Researcher: The target is transcription factor Spi-C from Percomorphaceae, possibly a single domain of it: GRRLRLFHFLFEMLQDPSMAHCLSWAPAPPGVFSFSSRNKDQVAALWGQRKGNKRPMTYQKMSRALRNYARSGHIFKVKKKLTYQFSRDTLTSLQKGHG

The starting binder is a nanobody: EVQLVESGGGLVQPGGSLRLSCAASGFTFSDYLMSWVRQAPGKGLEWIGTILSEGVTIYNPSLKSLVTISRDNSKNTLYLQMNSLRAEDTATYYCAAFGYTPNGRLSDVMSYWGQGTTVTVSS

This is the structural model for those sequences.
């Protein structure tokens, strides 16, 4: 849509090789990704900047938003530390683009 | 019975190209998401890319410029085209198929894997 959403931002970062030290795709199943325990706050800070936050966002705040996505079905929490999965429908929509 | 059989591996010179195939049987090929995954000697699994059921392809961004994934539904075959190969691309290459859960999650529980085909890049 017209407003930036967190799951769009995360997909954009996952497609950027320069961000591989912060978050990356798991080998399988499709759509699973993990944050680096060391660099996870860097991702949150970038997200906060994109939203226009005056103070840096923390991973703790960003992760609350991620867990809320389970209610809408965009991103599910995987039972592994720092690990999440895009839903099938969200992966399809994101890759086809929003144009 | 479900089978995924990779072929096309072998020895290739640095800078060369290679196309791998994965022949599928025992399931409705067009209903499954298909992935290529590789494992270099002594290393963990590395995702190469996935072609979704609608034909949309998502790639590992570090490999995106080097690989193309495609499928031919009339032959129940998945392909991996690799270009500009380097020694670090030496690995066993696997295809895998993933089904859906009722709630739209993708899961290892509904997955099938091939035996792999070995690619060696050496001068």
């Amino acid at each position: 849509g017209r407003r930036l959403r967190l799951f769009h931002f995360l997909f954009e970062m996952l497609q950027d090789p320069s961000m591989a030290h912060c978050l990356s795709w798991a080998p399988a199943p499709p759509g699973v990704f993990s944050f680096s325990s060391r660099n996870k706050d860097q991702v949150a800070a970038l997200w906060g900047q994109r939203k226009g936050n005056k103070r840096p966002m923390t991973y703790q705040k960003m992760s609350r938003a991620l867990r809320n996505y389970a209610r809408s079905g965009h991103i599910f929490k995987v039972k592994k530390k720092l690990t999440y999965q895009f839903s099938r429908d969200t992966l399809t929509s994101l890759q086809k683009g929003h144009g | 019975e479900v089978q995924l059989v990779e072929s096309g591996g072998g020895l290739v010179q640095p800078g060369g190209s290679l196309r791998l195939s994965c022949a599928a049987s025992g399931f409705t090929f067009s209903d499954y998401l298909m992935s290529w995954v590789r494992q270099a000697p002594g290393k963990g699994l590395e995702w190469i890319g996935t072609i979704l059921s609608e034909g949309v392809t998502i790639y590992n961004p570090s490999l995106k410029s080097l690989v193309t994934i495609s499928r031919d539904n009339s032959k129940n075959t998945l392909y991996l085209q690799m270009n500009s190969l380097r020694a670090e691309d030496t690995a066993t290459y696997y295809c895998a198929a993933f089904g859906y859960t009722p709630n739209g999650r993708l899961s290892d529980v509904m997955s099938y894997w091939g035996q792999g085909t070995t690619v060696t890049v050496s001068s």

Where do they meet?

Modeller: The structures and every change in binding come from prediction, not measurement. Numbering is sequential along each chain and follows no antibody scheme. The target's P27 to P30 loop lies against binder residues including W47, F98 and L106. The binder's CDR2 loop covers the target helix bearing L91 and Q95, while CDR3 reaches target F76, Q85 and R88. Each step is compared with the reference, the best design so far.

Researcher: What does E54R do in CDR2?

Modeller: E54 only grazes target T92 and K96. The variant comes out behind in the prediction. Arginine finds no lasting partner, and binder V56 loses target K96, possibly because the two positive charges repel.

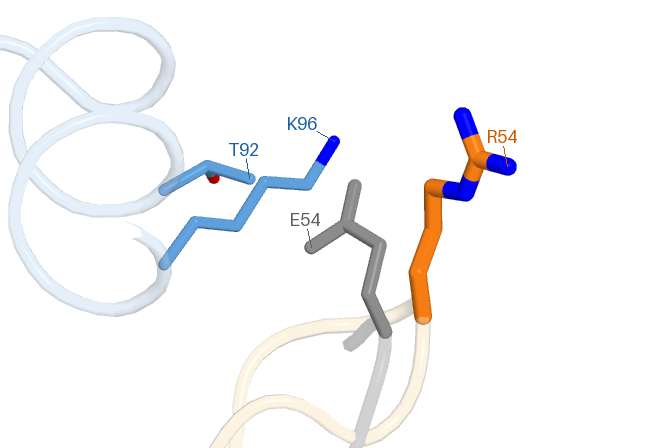
E54R beside target T92 and K96, with the old side chain gray, the new one orange and target residues blue. Only one of the repeated predictions is pictured each time, with dashes for its possible hydrogen bonds; a bond that most other predictions lack is treated as absent in the text.

Researcher: And E54N+F98I?

Modeller: This pairs the peripheral E54 with CDR3's F98, which rests on target A28, P29 and P30. The prediction puts it far behind, with no reliable placement of the binder. Losing the aromatic ring may matter, but the two effects cannot be separated here.

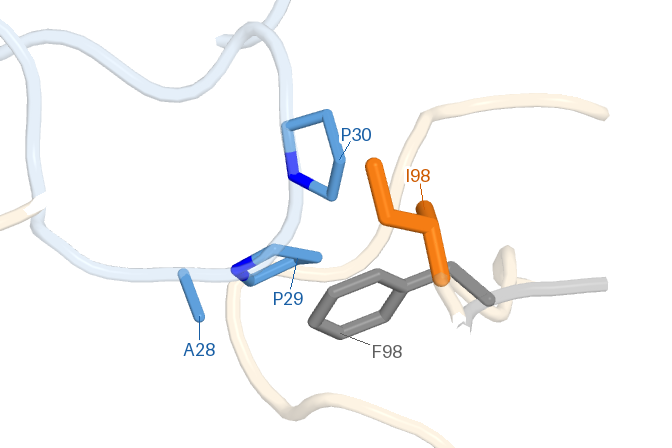
F98I overlaid on the reference pose, near target A28, P29 and P30.

Researcher: What about D108F in CDR3?

Modeller: D108 lies against target P29. Phenylalanine comes out behind. It keeps that contact, and binder R105 gains a hydrogen bond to the backbone of target K77, so the contacts leave the setback unexplained.

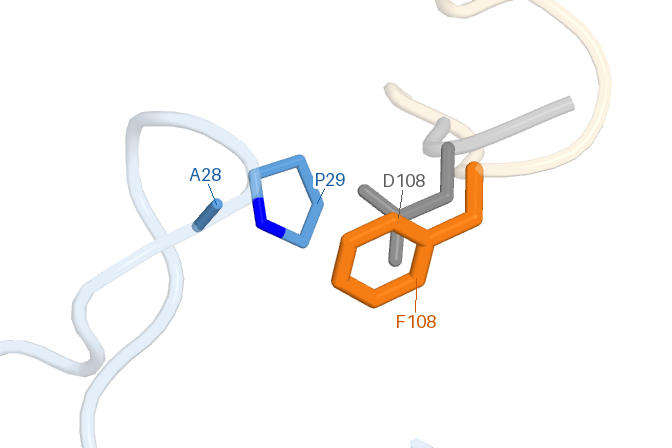
D108F beside target A28 and P29.

Researcher: How does I58V fare in CDR2?

Modeller: I58 touches target L91 and Q95. The prediction comes out about level, so the reference stands. Valine, one carbon smaller, retains only Q95, suggesting that this position's contact with L91 is dispensable.

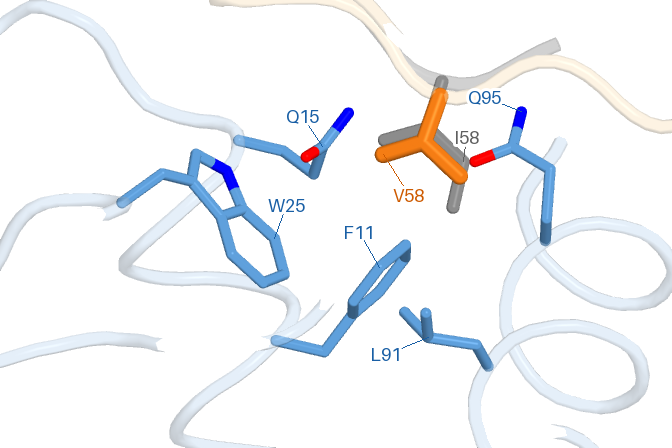
I58V among target F11, W25, L91 and Q95.

Researcher: And R105I+S107M in CDR3?

Modeller: R105 leans on target F76, while S107 has no consistent partner. The pair comes out ahead in the prediction and becomes the reference. I105 still meets F76, M107 makes no stable contact, and binder L33 picks up target R88. These contacts single out neither substitution as the cause.

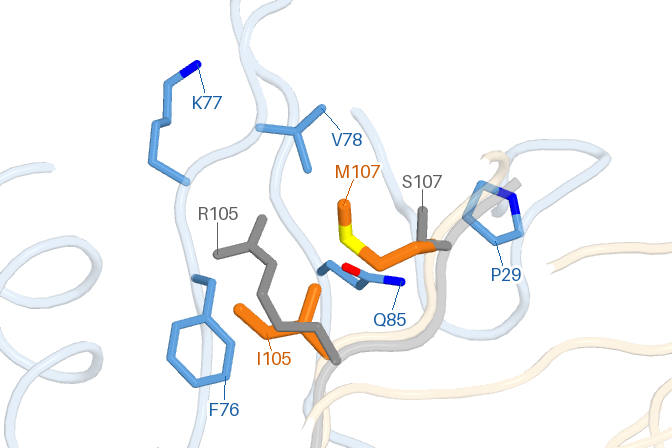
R105I+S107M near target P29, F76 and Q85.

Researcher: What happens with L52T+I58Y in CDR2?

Modeller: L52 covers target L91 and T92, and I58 here touches target F11, L91 and Q95. This variant falls far behind, without a trustworthy pose. Threonine may offer too little hydrophobic surface, or tyrosine too much bulk.

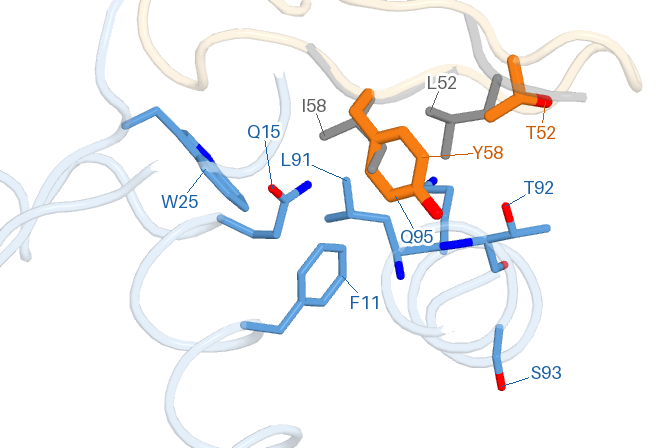
L52T+I58Y overlaid on the reference pose, near target F11, L91, T92 and Q95.

Researcher: What about G104N in CDR3?

Modeller: G104 forms a backbone-to-backbone hydrogen bond with target R88. Asparagine comes out behind in the prediction. Yet it preserves that bond, touches target S87 and R88, and hydrogen-bonds to D89. Perhaps the loop needs a backbone shape that glycine adopts more easily.

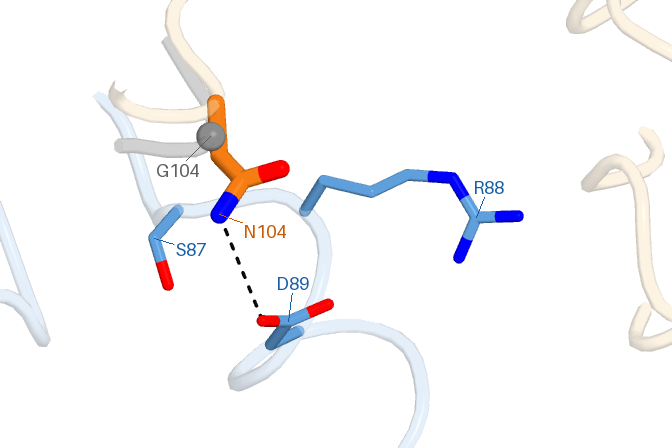
G104N beside target S87, R88 and D89.

Researcher: And L106I, in the same loop?

Modeller: L106 sits against target P30, and its backbone hydrogen-bonds to target Q85. The prediction places isoleucine ahead, and it joins the reference. It keeps both contacts and adds target R88, although binder T57 loses its backbone bond to target Q95. Branching closer to the backbone may fit this space better.

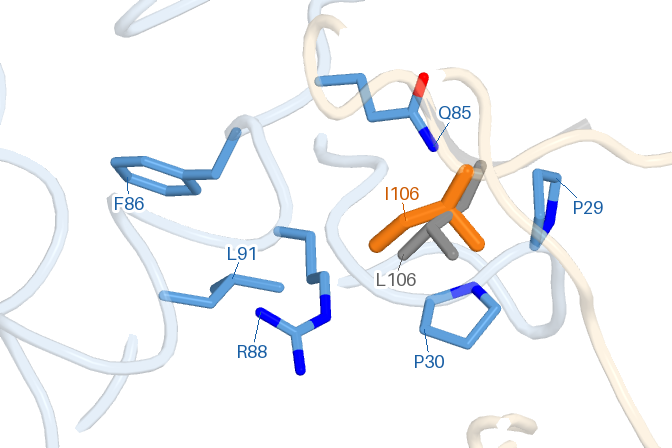
L106I among target P30, Q85 and R88.

Researcher: How does I58P+F98K compare?

Modeller: I58 meets the target helix at L91 and Q95, and F98 spans target A28 to P30. Together the substitutions come out far behind. The binder adopts another pose, with P58 on target A45, and K98 touching target L46 and forming a salt bridge with D16. Proline may distort CDR2, or lysine may suit the nonpolar loop poorly.

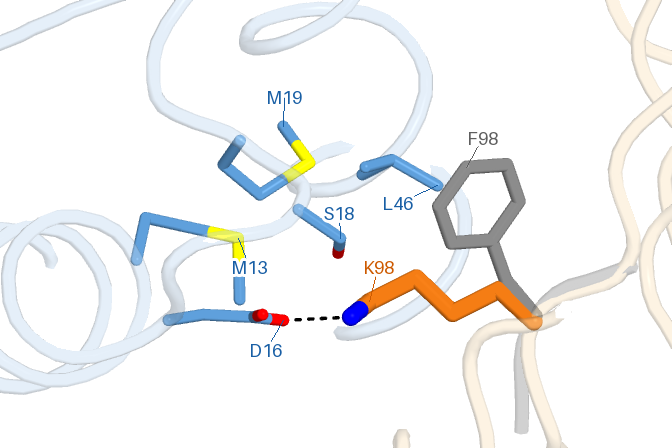
F98K near target D16 and L46, with the old binder overlaid on the new pose.

Researcher: What does I106Y do?

Modeller: I106 contacts target P30 and R88 and bonds through its backbone to Q85. Tyrosine lands far behind in the prediction. It merely brushes those residues and P29. Binder D108 loses P29, though T57 regains its bond to target Q95. The ring is probably too large for a space that accepts leucine or isoleucine.

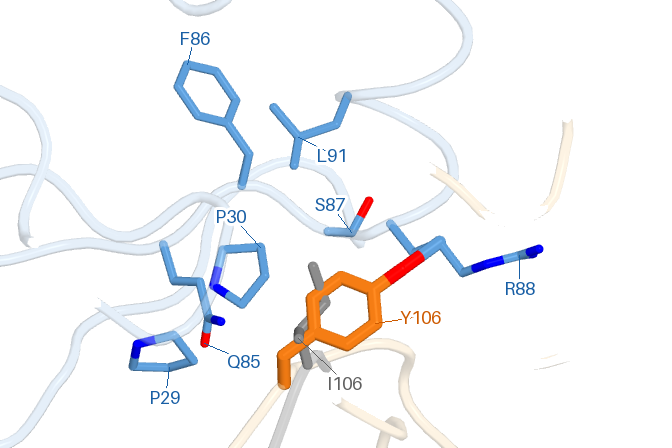
I106Y among target P29, P30, Q85 and R88.

Researcher: And I105R, restoring the starting residue?

Modeller: I105 rests on target F76. Arginine comes out ahead and is carried forward alongside I106 and M107. It also touches F76, while binder V56 gains target T92 and binder S53 loses a hydrogen bond to target R88. Arginine's flat, charged tip may suit the aromatic ring, though the contacts give no clear reason.

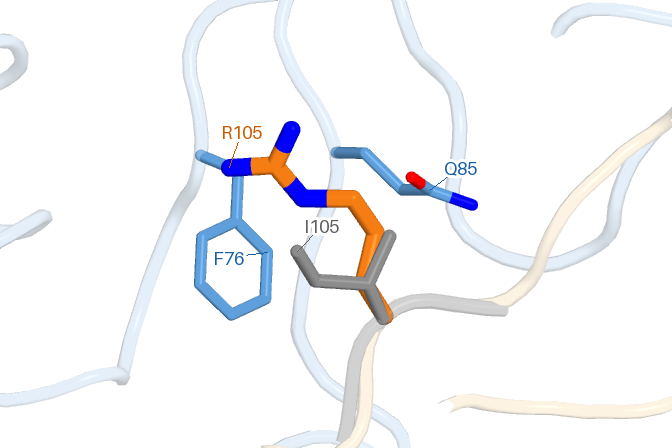
I105R beside target F76 and Q85.

Researcher: What about F98V alone?

Modeller: F98 lies across target A28, P29 and P30. The prediction leaves valine far behind. It reaches only P30, and binder M110 takes up A28 and P29 while D108 loses P29. This isolates position 98, and suggests that the proline rings favor a broad aromatic face to stack against.

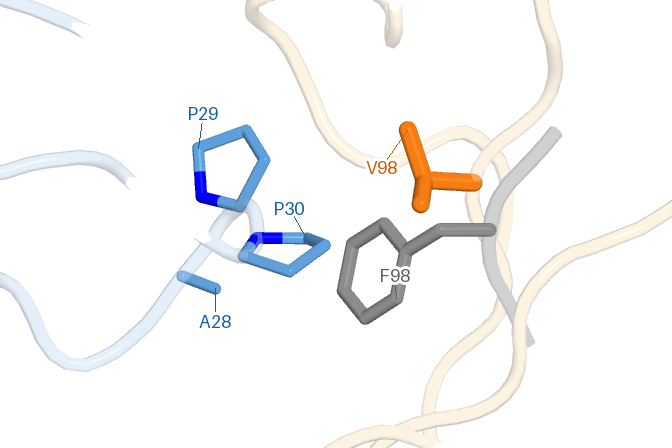
F98V beside target A28, P29 and P30.

Researcher: And T50S+T57M in CDR2?

Modeller: T50 touches target P30, and T57 skims target Q95. The pair comes out roughly even and is not kept. Serine maintains the P30 contact, M57's backbone hydrogen-bonds to Q95, and binder I58 adds target F11 and W25. Extra contacts need not improve predicted binding.

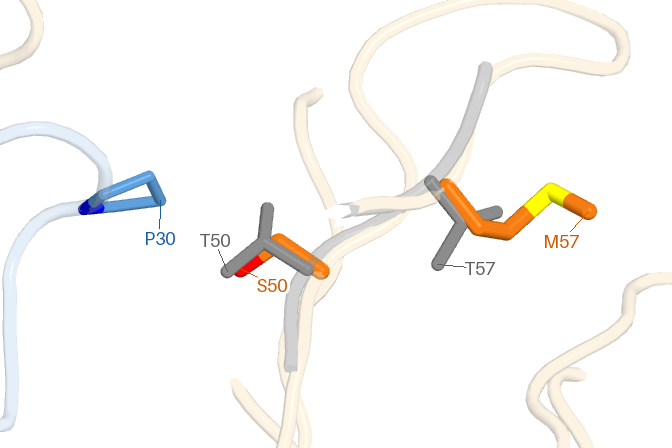
T50S+T57M with target P30.

Researcher: How does I58L fare?

Modeller: I58 sits against target L91 and Q95. Leucine finishes about level, leaving the reference unchanged. It touches target F11 and W25 instead, apparently trading one patch for another of similar value.

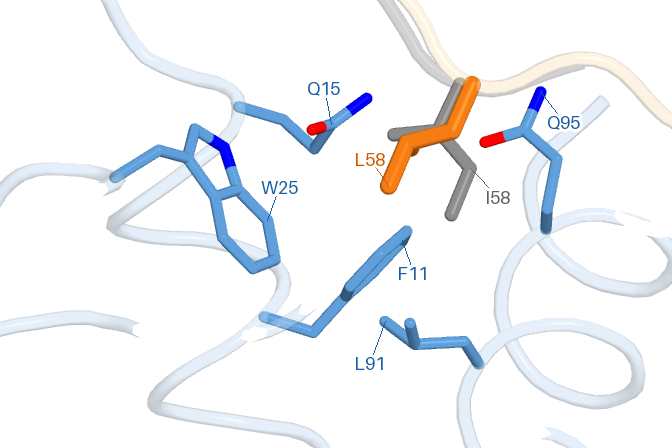
I58L among target F11, W25, L91 and Q95.

Researcher: What happens with L33W in CDR1?

Modeller: L33 leans on target R88. Tryptophan comes out far behind in the prediction. It reaches target P30, R88 and L91, and binder S53 and T57 gain hydrogen bonds. However, binder L52 loses target L91 and V56 loses target T92, so the large ring may crowd CDR2 off part of the helix.

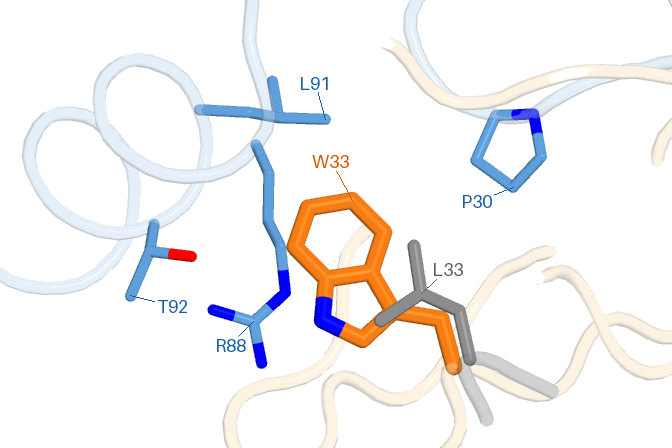
L33W among target P30, R88, L91 and T92.

Researcher: And D108L?

Modeller: D108 adjoins target P29. The prediction is essentially a tie, and aspartate stays. Leucine makes the same contact, so the charge seems unnecessary, and phenylalanine's earlier setback may reflect size or shape.

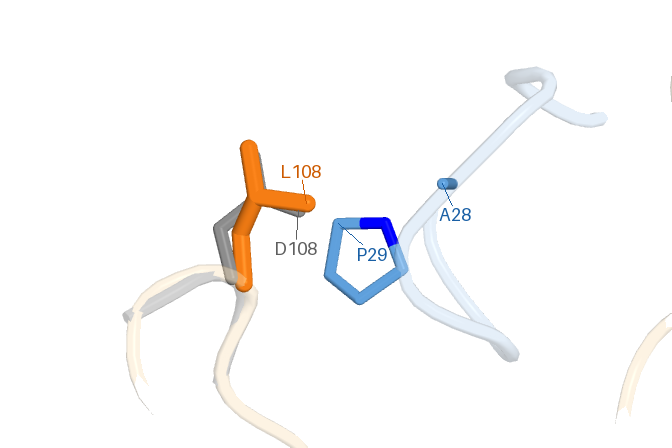
D108L beside target A28 and P29.

Researcher: What does L52D do?

Modeller: L52 touches target L91. Aspartate comes out about even and is not adopted. It only grazes target R88 and T92, but binder S53, T57 and Y59 gain hydrogen bonds to target R88, Q95 and Q15, respectively. These may offset the lost hydrophobic contact.

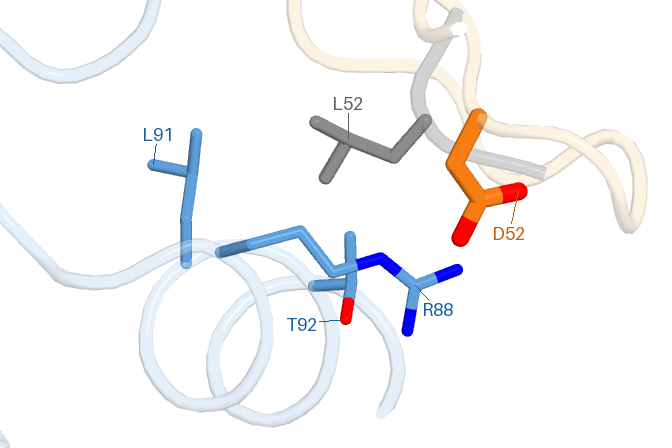
L52D near target R88, L91 and T92.

Researcher: And S53D, next door?

Modeller: S53 has only a glancing contact with target R88. The variant comes out level in the prediction, so the reference holds. Binder D53 and E54 both form salt bridges with R88, and E54 hydrogen-bonds to target T92. Meanwhile binder L33 loses R88 and V56 loses T92, which may cancel the benefit.

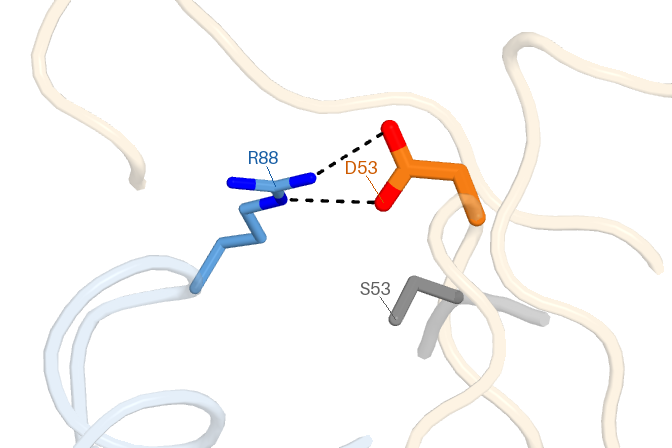
S53D beside target R88.

Researcher: Which design is best overall?

Modeller: The one carrying L106I+S107M, which comes out far ahead of the start, with a confidently predicted interface: EVQLVESGGGLVQPGGSLRLSCAASGFTFSDYLMSWVRQAPGKGLEWIGTILSEGVTIYNPSLKSLVTISRDNSKNTLYLQMNSLRAEDTATYYCAAFGYTPNGRIMDVMSYWGQGTTVTVSS

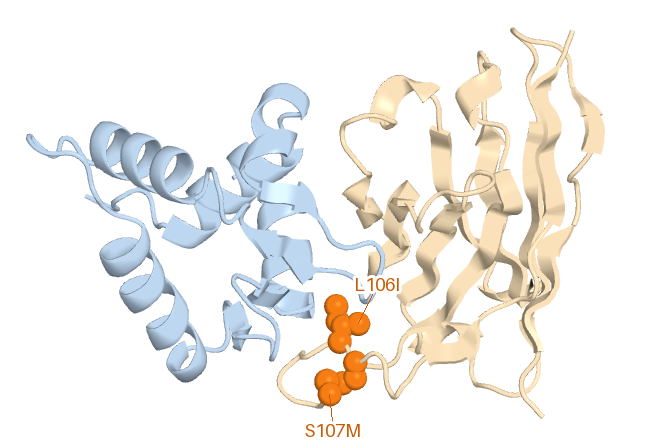
The final complex, with the target pale blue, the binder pale orange and the L106I+S107M side chains as orange spheres.

Researcher: What does this target want from a binder?

Modeller: The predictions favor nonpolar cover for its proline-rich loop: binder L45 and W47 on P27, W113 on A28, and especially aromatic F98 across A28 to P30. Elsewhere in CDR3 they favor glycine at 104, arginine at 105 against target F76, and isoleucine at 106 between target P30 and R88, with backbone bonds to target R88 and Q85. M107 belongs to the best design, but is never tested alone.

Binder position 58 accepts isoleucine, valine or leucine, 52 and 53 tolerate aspartate, and 108 tolerates leucine. The predictions argue against shrinking F98, against arginine at 54 or asparagine at 104, and against large rings at 33, 106 or 108, even where these add contacts.